# Designing a nanobody against an archaeal Roadblock/LAMTOR2 domain

This site asks a binder to cover greasy surface while satisfying the polar groups around it. On the target, an archaeal Roadblock/LAMTOR2 domain-containing protein, a methionine-rich loop lies beside helices that mix hydrocarbon with charged side chains. All structures and binding effects described here are computed, not measured.

Target sequence: MSEVKEIKKARQNLKKTLRALVESDDNLLGALLVDSRPGMSAGMPLSSYIRDEESKVGPSGGRKDILGGTILEARDKIKRLSDKDRLNLGDLKRSMIEGKNGLSILIPLPEAEAILLIWGGKKTNVGFVYTVLRNLAEKISDLTMKAA

Starting nanobody: QVQLQESGGGLVQAGGSLRLSCAASGGISSSYAMGWFRQAPGKEREFVAASWLSGGITYYADSVRGRFTISRDNAKNTVYLEMNSLKPEDTAVYYCAAGQDFFPKPVVGDDDDFWGQGTQVTVSS

Predicted structure:
Amino acid sequence: MSEVKEIKKARQNLKKTLRALVESDDNLLGALLVDSRPGMSAGMPLSSYIRDEESKVGPSGGRKDILGGTILEARDKIKRLSDKDRLNLGDLKRSMIEGKNGLSILIPLPEAEAILLIWGGKKTNVGFVYTVLRNLAEKISDLTMKAA
Amino acid sequence: QVQLQESGGGLVQAGGSLRLSCAASGGISSSYAMGWFRQAPGKEREFVAASWLSGGITYYADSVRGRFTISRDNAKNTVYLEMNSLKPEDTAVYYCAAGQDFFPKPVVGDDDDFWGQGTQVTVSS
Repeated sequence: MSEVKEIKKARQNLKKTLRALVESDDNLLGALLVDSRPGMSAGMPLSSYIRDEESKVGPSGGRKDILGGTILEARDKIKRLSDKDRLNLGDLKRSMIEGKNGLSILIPLPEAEAILLIWGGKKTNVGFVYTVLRNLAEKISDLTMKAA
Repeated sequence: QVQLQESGGGLVQAGGSLRLSCAASGGISSSYAMGWFRQAPGKEREFVAASWLSGGITYYADSVRGRFTISRDNAKNTVYLEMNSLKPEDTAVYYCAAGQDFFPKPVVGDDDDFWGQGTQVTVSS
């Protein structure tokens, strides 16, 4: 099977896996994978699934590109809190932001040089989401390495 | 079916400028990314620039930083690449691409991504 066919298959499976992640729970509203390689393309949306682009929670009108730079800055600032001379938590595994209208979870995928963001509404059950992420995060990382 | 048509290529002296256009027809939506790749003789196709939604966030390859500007006119389903301070190293066939997902690594072939036929840009020293 040619390298081209393997990459295309990985990209299709990545999209399907992001969809499956969001659709695993009615309260999840979207997932966005962004490039975290250093350089001018950093923050670029690679793949996404957004359940409802008109939702109150999420990028207005599905404008996912406005999130990329913010995701990178958030990862860098939160990672500093994890540093040895601060809280000494080790490498950042994930971070959660809970707001009045919902929540989001930022998951670095270091082997893939990417960051996964997921978000949901007020009723999102964090414990359930972490269970789903335990099953899917490594798959998403592996697919991203093959897709990129 | 979506079709992409590039225009604006040509011969220019080093330091000069060119503006490329890529018009989309056949049902491309504003949710698509549109962008540019280029392929120099004997080299792999490489990412140049991408844009989502008119006036939205833009992304560039490091090699064109500060010299190229991508813009988009959603009313015309057209993306532009303004190339300034051109160098002989910019000599390539420039391809327009579109997709709902958009990766910097190009994959040429039949699938969900759409490609134009390419336009030649030649920068003489």

Numbering runs sequentially along each chain, with no antibody scheme. Mutations are always in the binder. Each mutant is built on and compared with the reference, the best design so far.

## The methionine-rich loop

The first mutant is A50H + Y59W + P104H + K105T. In CDR2, A50 grazes target M44, while Y59 lies against target S41, G43, M44 and P45 and hydrogen-bonds to the G43 backbone. In CDR3, P104 touches target M44, and K105 forms a salt bridge with target E3. Predicted binding is greatly reduced, and no reliable pose emerges. Three larger side chains around M44 may crowd the loop, but no single mutation can be blamed.

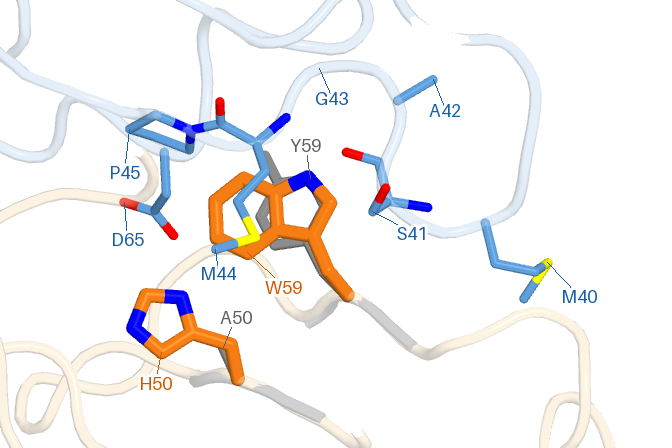
Y59W and A50H overlaid on the earlier pose near target M40 to P45, with old side chains gray, new ones orange and target residues blue. In every panel, a dashed line is a polar contact in that particular model; the description keeps to bonds found in a majority of the models.

Y59L alone changes the ring that covers this loop. Predicted binding is again sharply reduced, and the model cannot place the binder confidently. Leucine is hydrophobic but lacks the flat face and hydroxyl that probably suit the loop's exposed backbone.

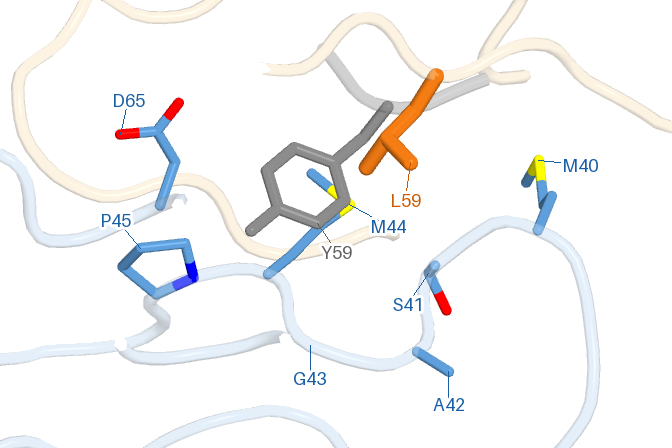
Y59L beside target S41, G43, M44 and P45.

## The pocket beside the helices

F103W + P106Y + G109P + D111E alters CDR3. F103 sits among target R11, L14, L46 and A147, P106 has no lasting contact, G109 brushes target K8, and D111 pairs with that lysine. Predicted binding is clearly improved, and all four mutations enter the reference.

W103 additionally reaches target T144 and A148 and hydrogen-bonds to the L46 backbone. Y106 gains a backbone hydrogen bond with target R11, P109 still only brushes K8, and E111 loses the salt bridge. A fuller pocket is a plausible explanation, though the credit belongs to the set.

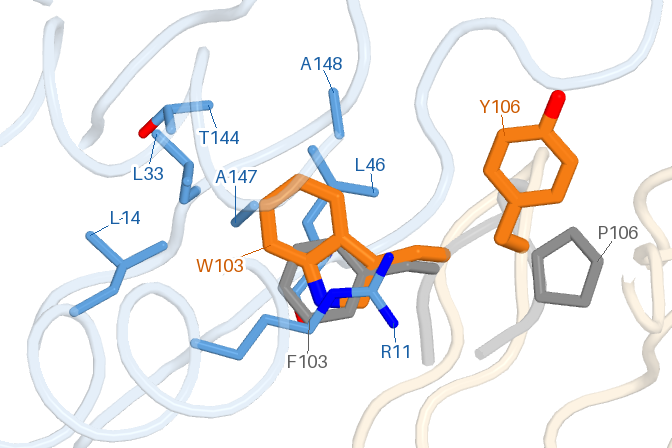
F103W and P106Y with target R11, L14, L46, T144, A147 and A148.

W103Y puts a single ring where the indole spans that pocket. The result is greatly reduced predicted binding. Tyrosine keeps the hydrogen bond to target L46 but loses L14 and T144, suggesting that the bond cannot compensate for incomplete filling.

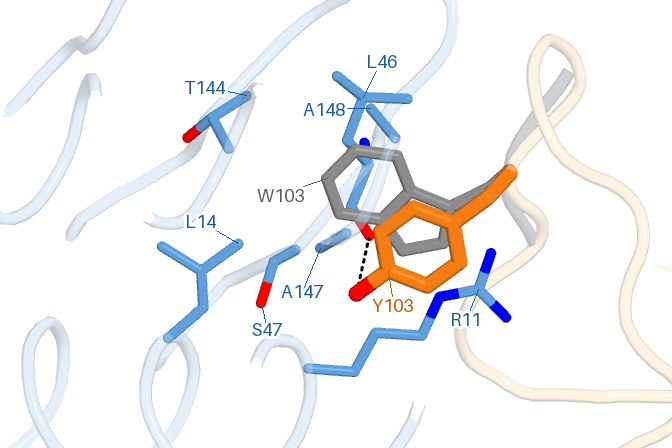
W103Y among target R11, L14, L46 and T144.

## The aspartate and loop facing CDR2

I57S changes a CDR2 residue that rests on target D65 and I66 and bonds to D65 through its backbone. Predicted binding is plainly improved, so S57 is carried forward. Serine gives up I66 but adds hydrogen bonds to both the side chain and backbone of D65. A small hydroxyl probably suits this carboxylate better than hydrocarbon does.

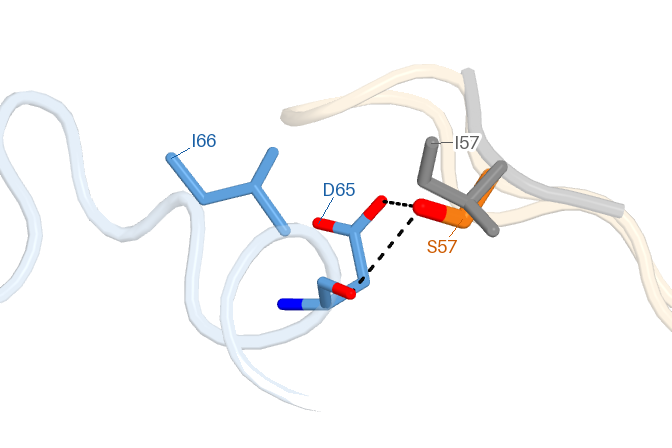
I57S next to target D65 and I66.

In Y59H + P109V, the tyrosine being replaced covers the target loop and bonds to the G43 and D65 backbones, while the proline skims target K8. Predicted binding is strongly reduced. H59 loses P45 and both bonds, bonding to the M44 backbone instead, and V109 gains a backbone bond to K8. Histidine may be too short to do tyrosine's job, although its effect is not isolated.

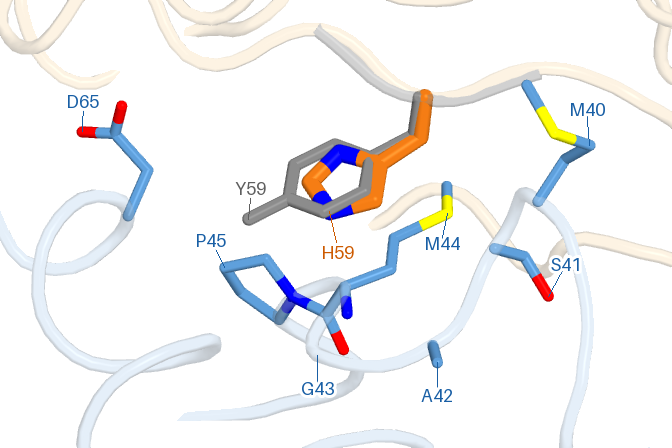
Y59H against target S41, G43, M44, P45 and D65.

## CDR3 along the first helix

K105R + V107G changes two residues that have no persistent target contact in the current reference. Predicted binding is greatly improved, and this mutant becomes the reference. R105 only grazes target A148, and G107 has no steady partner. Elsewhere, binder Q100 gains a hydrogen bond to target K64, and binder D101 gains contact with P45 and a bond to the S48 backbone. Contacts at the mutated positions do not explain the gain; perhaps the pair lets CDR3 settle differently.

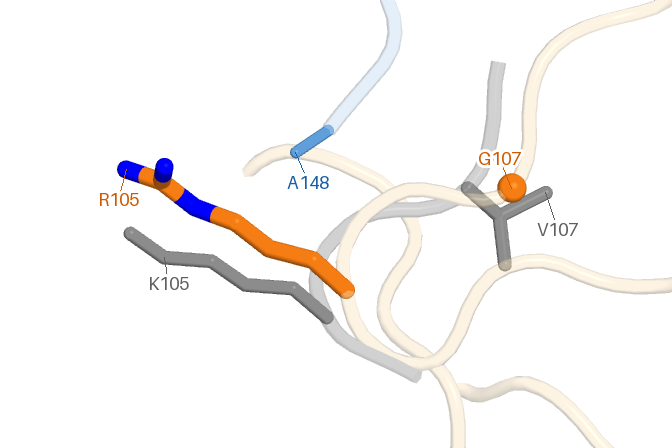
K105R and V107G, with target A148.

V108I enlarges a side chain lying against target V4, I7, K8 and R11. Predicted binding is essentially unchanged, and valine stays. Isoleucine keeps the first three contacts but loses R11, so its extra carbon seems to add little.

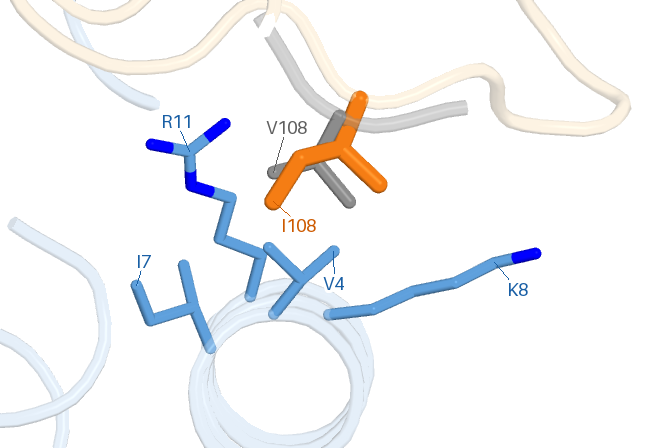
V108I against target V4, I7, K8 and R11.

## The rim near CDR1

S30R lengthens a CDR1 residue that only just reaches target G61. This leaves predicted binding about the same, and S30 remains. Arginine lies against G61 without forming a salt bridge, so the added contact is probably worth little.

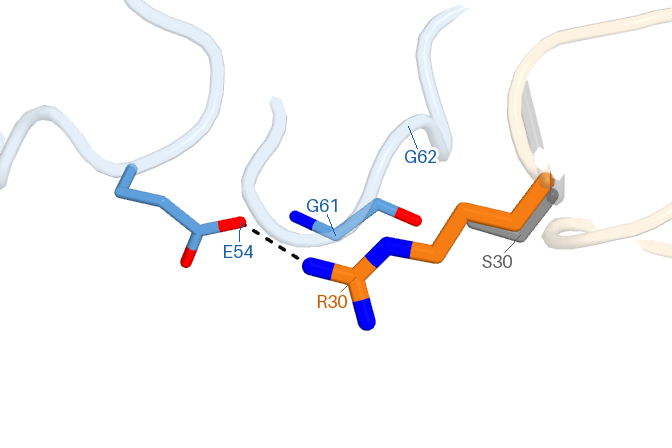
S30R near target E54, G61 and G62.

S31W + D101G pairs a CDR1 mutation with one in CDR3. S31 lightly touches target G62 and K64. D101 contacts target P45, L46 and S47, hydrogen-bonds to S48 and forms a salt bridge with K64. Predicted binding is greatly reduced.

W31 reaches target I50, E53, P59 and K64, but G101 loses the aspartate's polar bonds, and binder G55 and G56 release target D65. Either the missing carboxylate or displacement by the bulky tryptophan could be responsible.

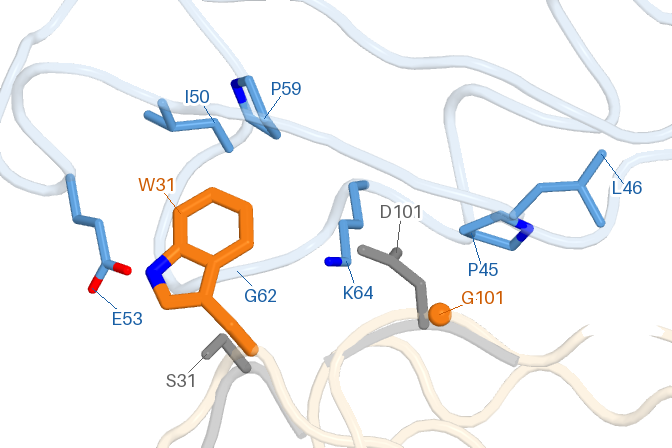
S31W and D101G with target P45, L46, I50, E53, P59 and K64.

## Across CDR2 and CDR3

S54R + G55A + Y59M + V108I spans both loops. S54 touches target R63, G55 bonds through its backbone to target D65, Y59 covers the methionine-rich loop, and V108 meets the first helix. Predicted binding is severely reduced, with no dependable pose. V108I alone was neutral, so suspicion falls on losing tyrosine, placing arginine beside R63, or restricting the backbone at position 55.

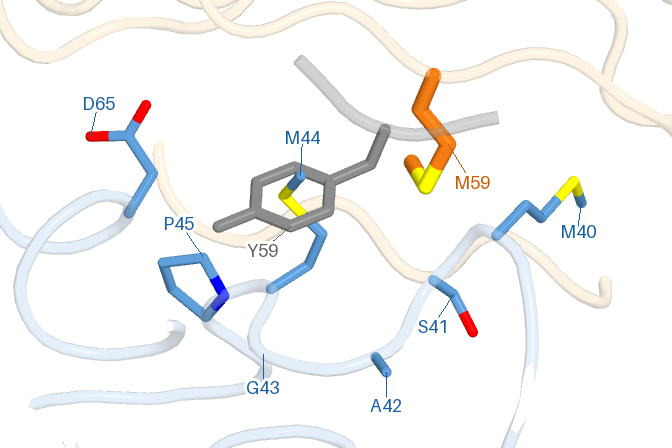
Y59M beside target S41 to P45.

P104E puts a charge where proline rests on target S41 and L46. Predicted binding is much reduced. Glutamate forms a salt bridge with target R37, but it also approaches the like-charged D35 and loses L46. Repulsion and the loss of proline's rigidity probably outweigh the new ion pair.

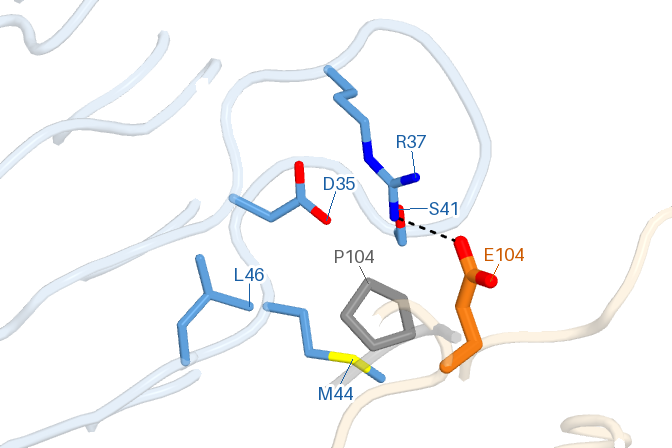
P104E among target D35, R37, S41 and L46.

W103V shrinks the residue that fills the pocket from target L14 to A148. Here too, predicted binding is greatly reduced. Valine retains only R11 and L46 and makes no hydrogen bond. As with tyrosine, a partly empty pocket is the likely cost.

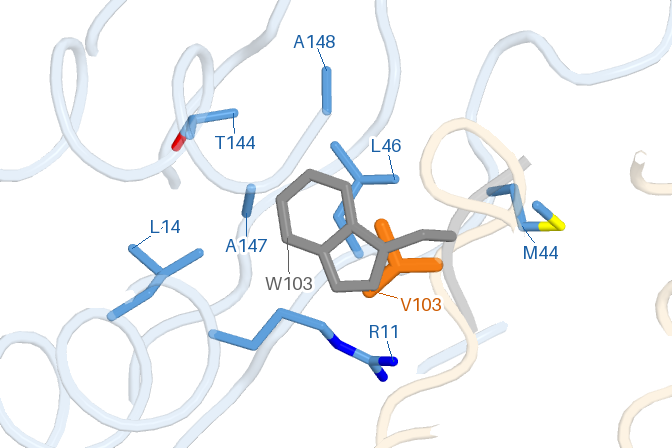
W103V with target R11, L14, L46, T144, A147 and A148.

In S54Y + D101E + F102K + V108I, S54 starts against target R63, D101 bonds to target S48 and K64, F102 shares a backbone hydrogen bond with target P45, and V108 lies on the helix. Predicted binding is drastically reduced, and no trustworthy pose remains. Glutamate may overreach aspartate's partners, or lysine may disturb CDR3, but these causes cannot be separated.

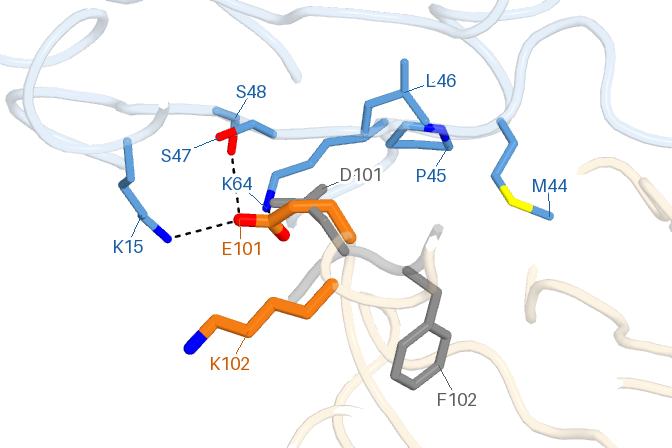
D101E and F102K near target P45, L46, S48 and K64.

S54V + D101F + W103F + P109G replaces the serine at target R63, the aspartate bonded to S48 and K64, the pocket tryptophan and the proline skimming K8. Predicted binding is heavily reduced. V54 keeps R63, and G109 makes only glancing contacts. F101 touches S48 and K64 without bonding to them, while F103 loses L14, T144 and its hydrogen bond. Both losses may contribute.

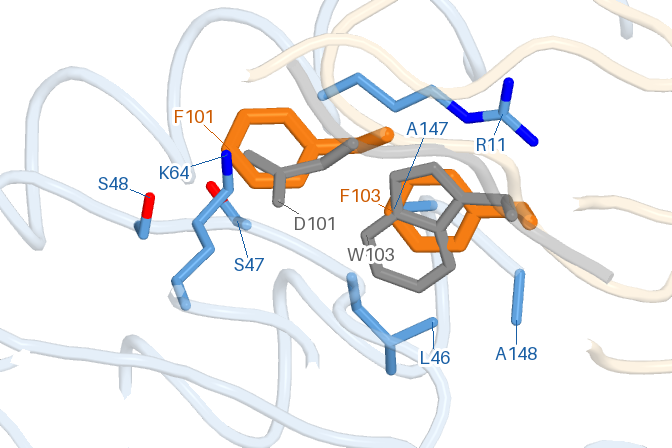
W103F and D101F with target R11, L46, S48, K64 and A147.

S54I + W103F changes the R63 contact and the pocket residue while keeping D101. The pair gives greatly reduced predicted binding. I54 adds target G61, and F103 holds L14 but loses T144, A148 and the bond to L46. This fits the other replacements of tryptophan, none of which reaches T144, though I54 may share the blame.

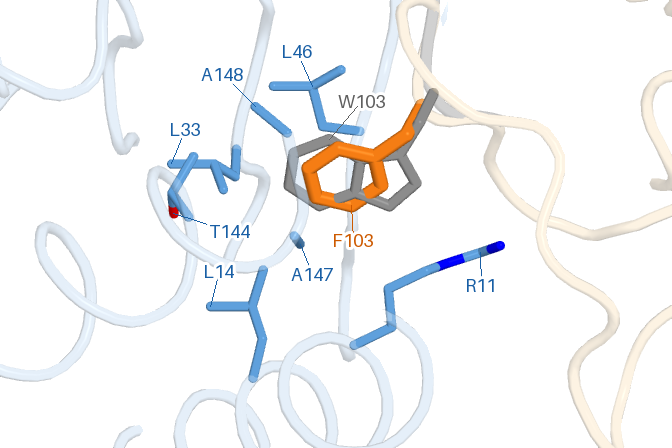
W103F among target R11, L14, L46, T144, A147 and A148.

## The whole interface

The best design carries I57S + F103W + K105R + P106Y + V107G + G109P + D111E. Its predicted binding is greatly improved over the start, and its interface is modelled with confidence.

Final nanobody: QVQLQESGGGLVQAGGSLRLSCAASGGISSSYAMGWFRQAPGKEREFVAASWLSGGSTYYADSVRGRFTISRDNAKNTVYLEMNSLKPEDTAVYYCAAGQDFWPRYGVPDEDDFWGQGTQVTVSS

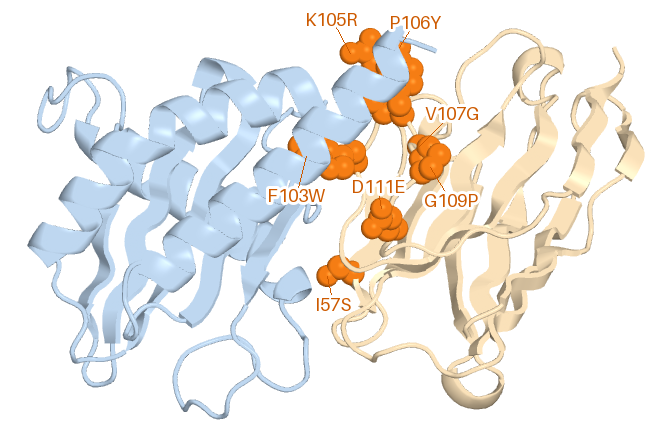
The final complex, with the target pale blue, the binder pale orange and side chains that differ from the start as orange spheres.

The predictions favor two aromatic anchors on the binder. Tryptophan at 103 fills the pocket lined by target L14, L46, T144 and A147, and tyrosine at 59 covers target S41 to P45. Each also hydrogen-bonds to the target backbone. Binder F47, W52 and Y60 add cover for the loop's methionines.

Around these anchors, the predictions favor serine at 57 for target D65, proline at 104 against L46, and a modest aliphatic residue at 108 along the first helix. R105 and G107 are supported as a pair. Aspartate at 101, bonded to target S48 and K64, also looks worth keeping, though it was never changed alone.

The changes to avoid, on these predictions, are shrinking the side chain at 103, replacing Y59, and placing a negative charge at 104 near target D35.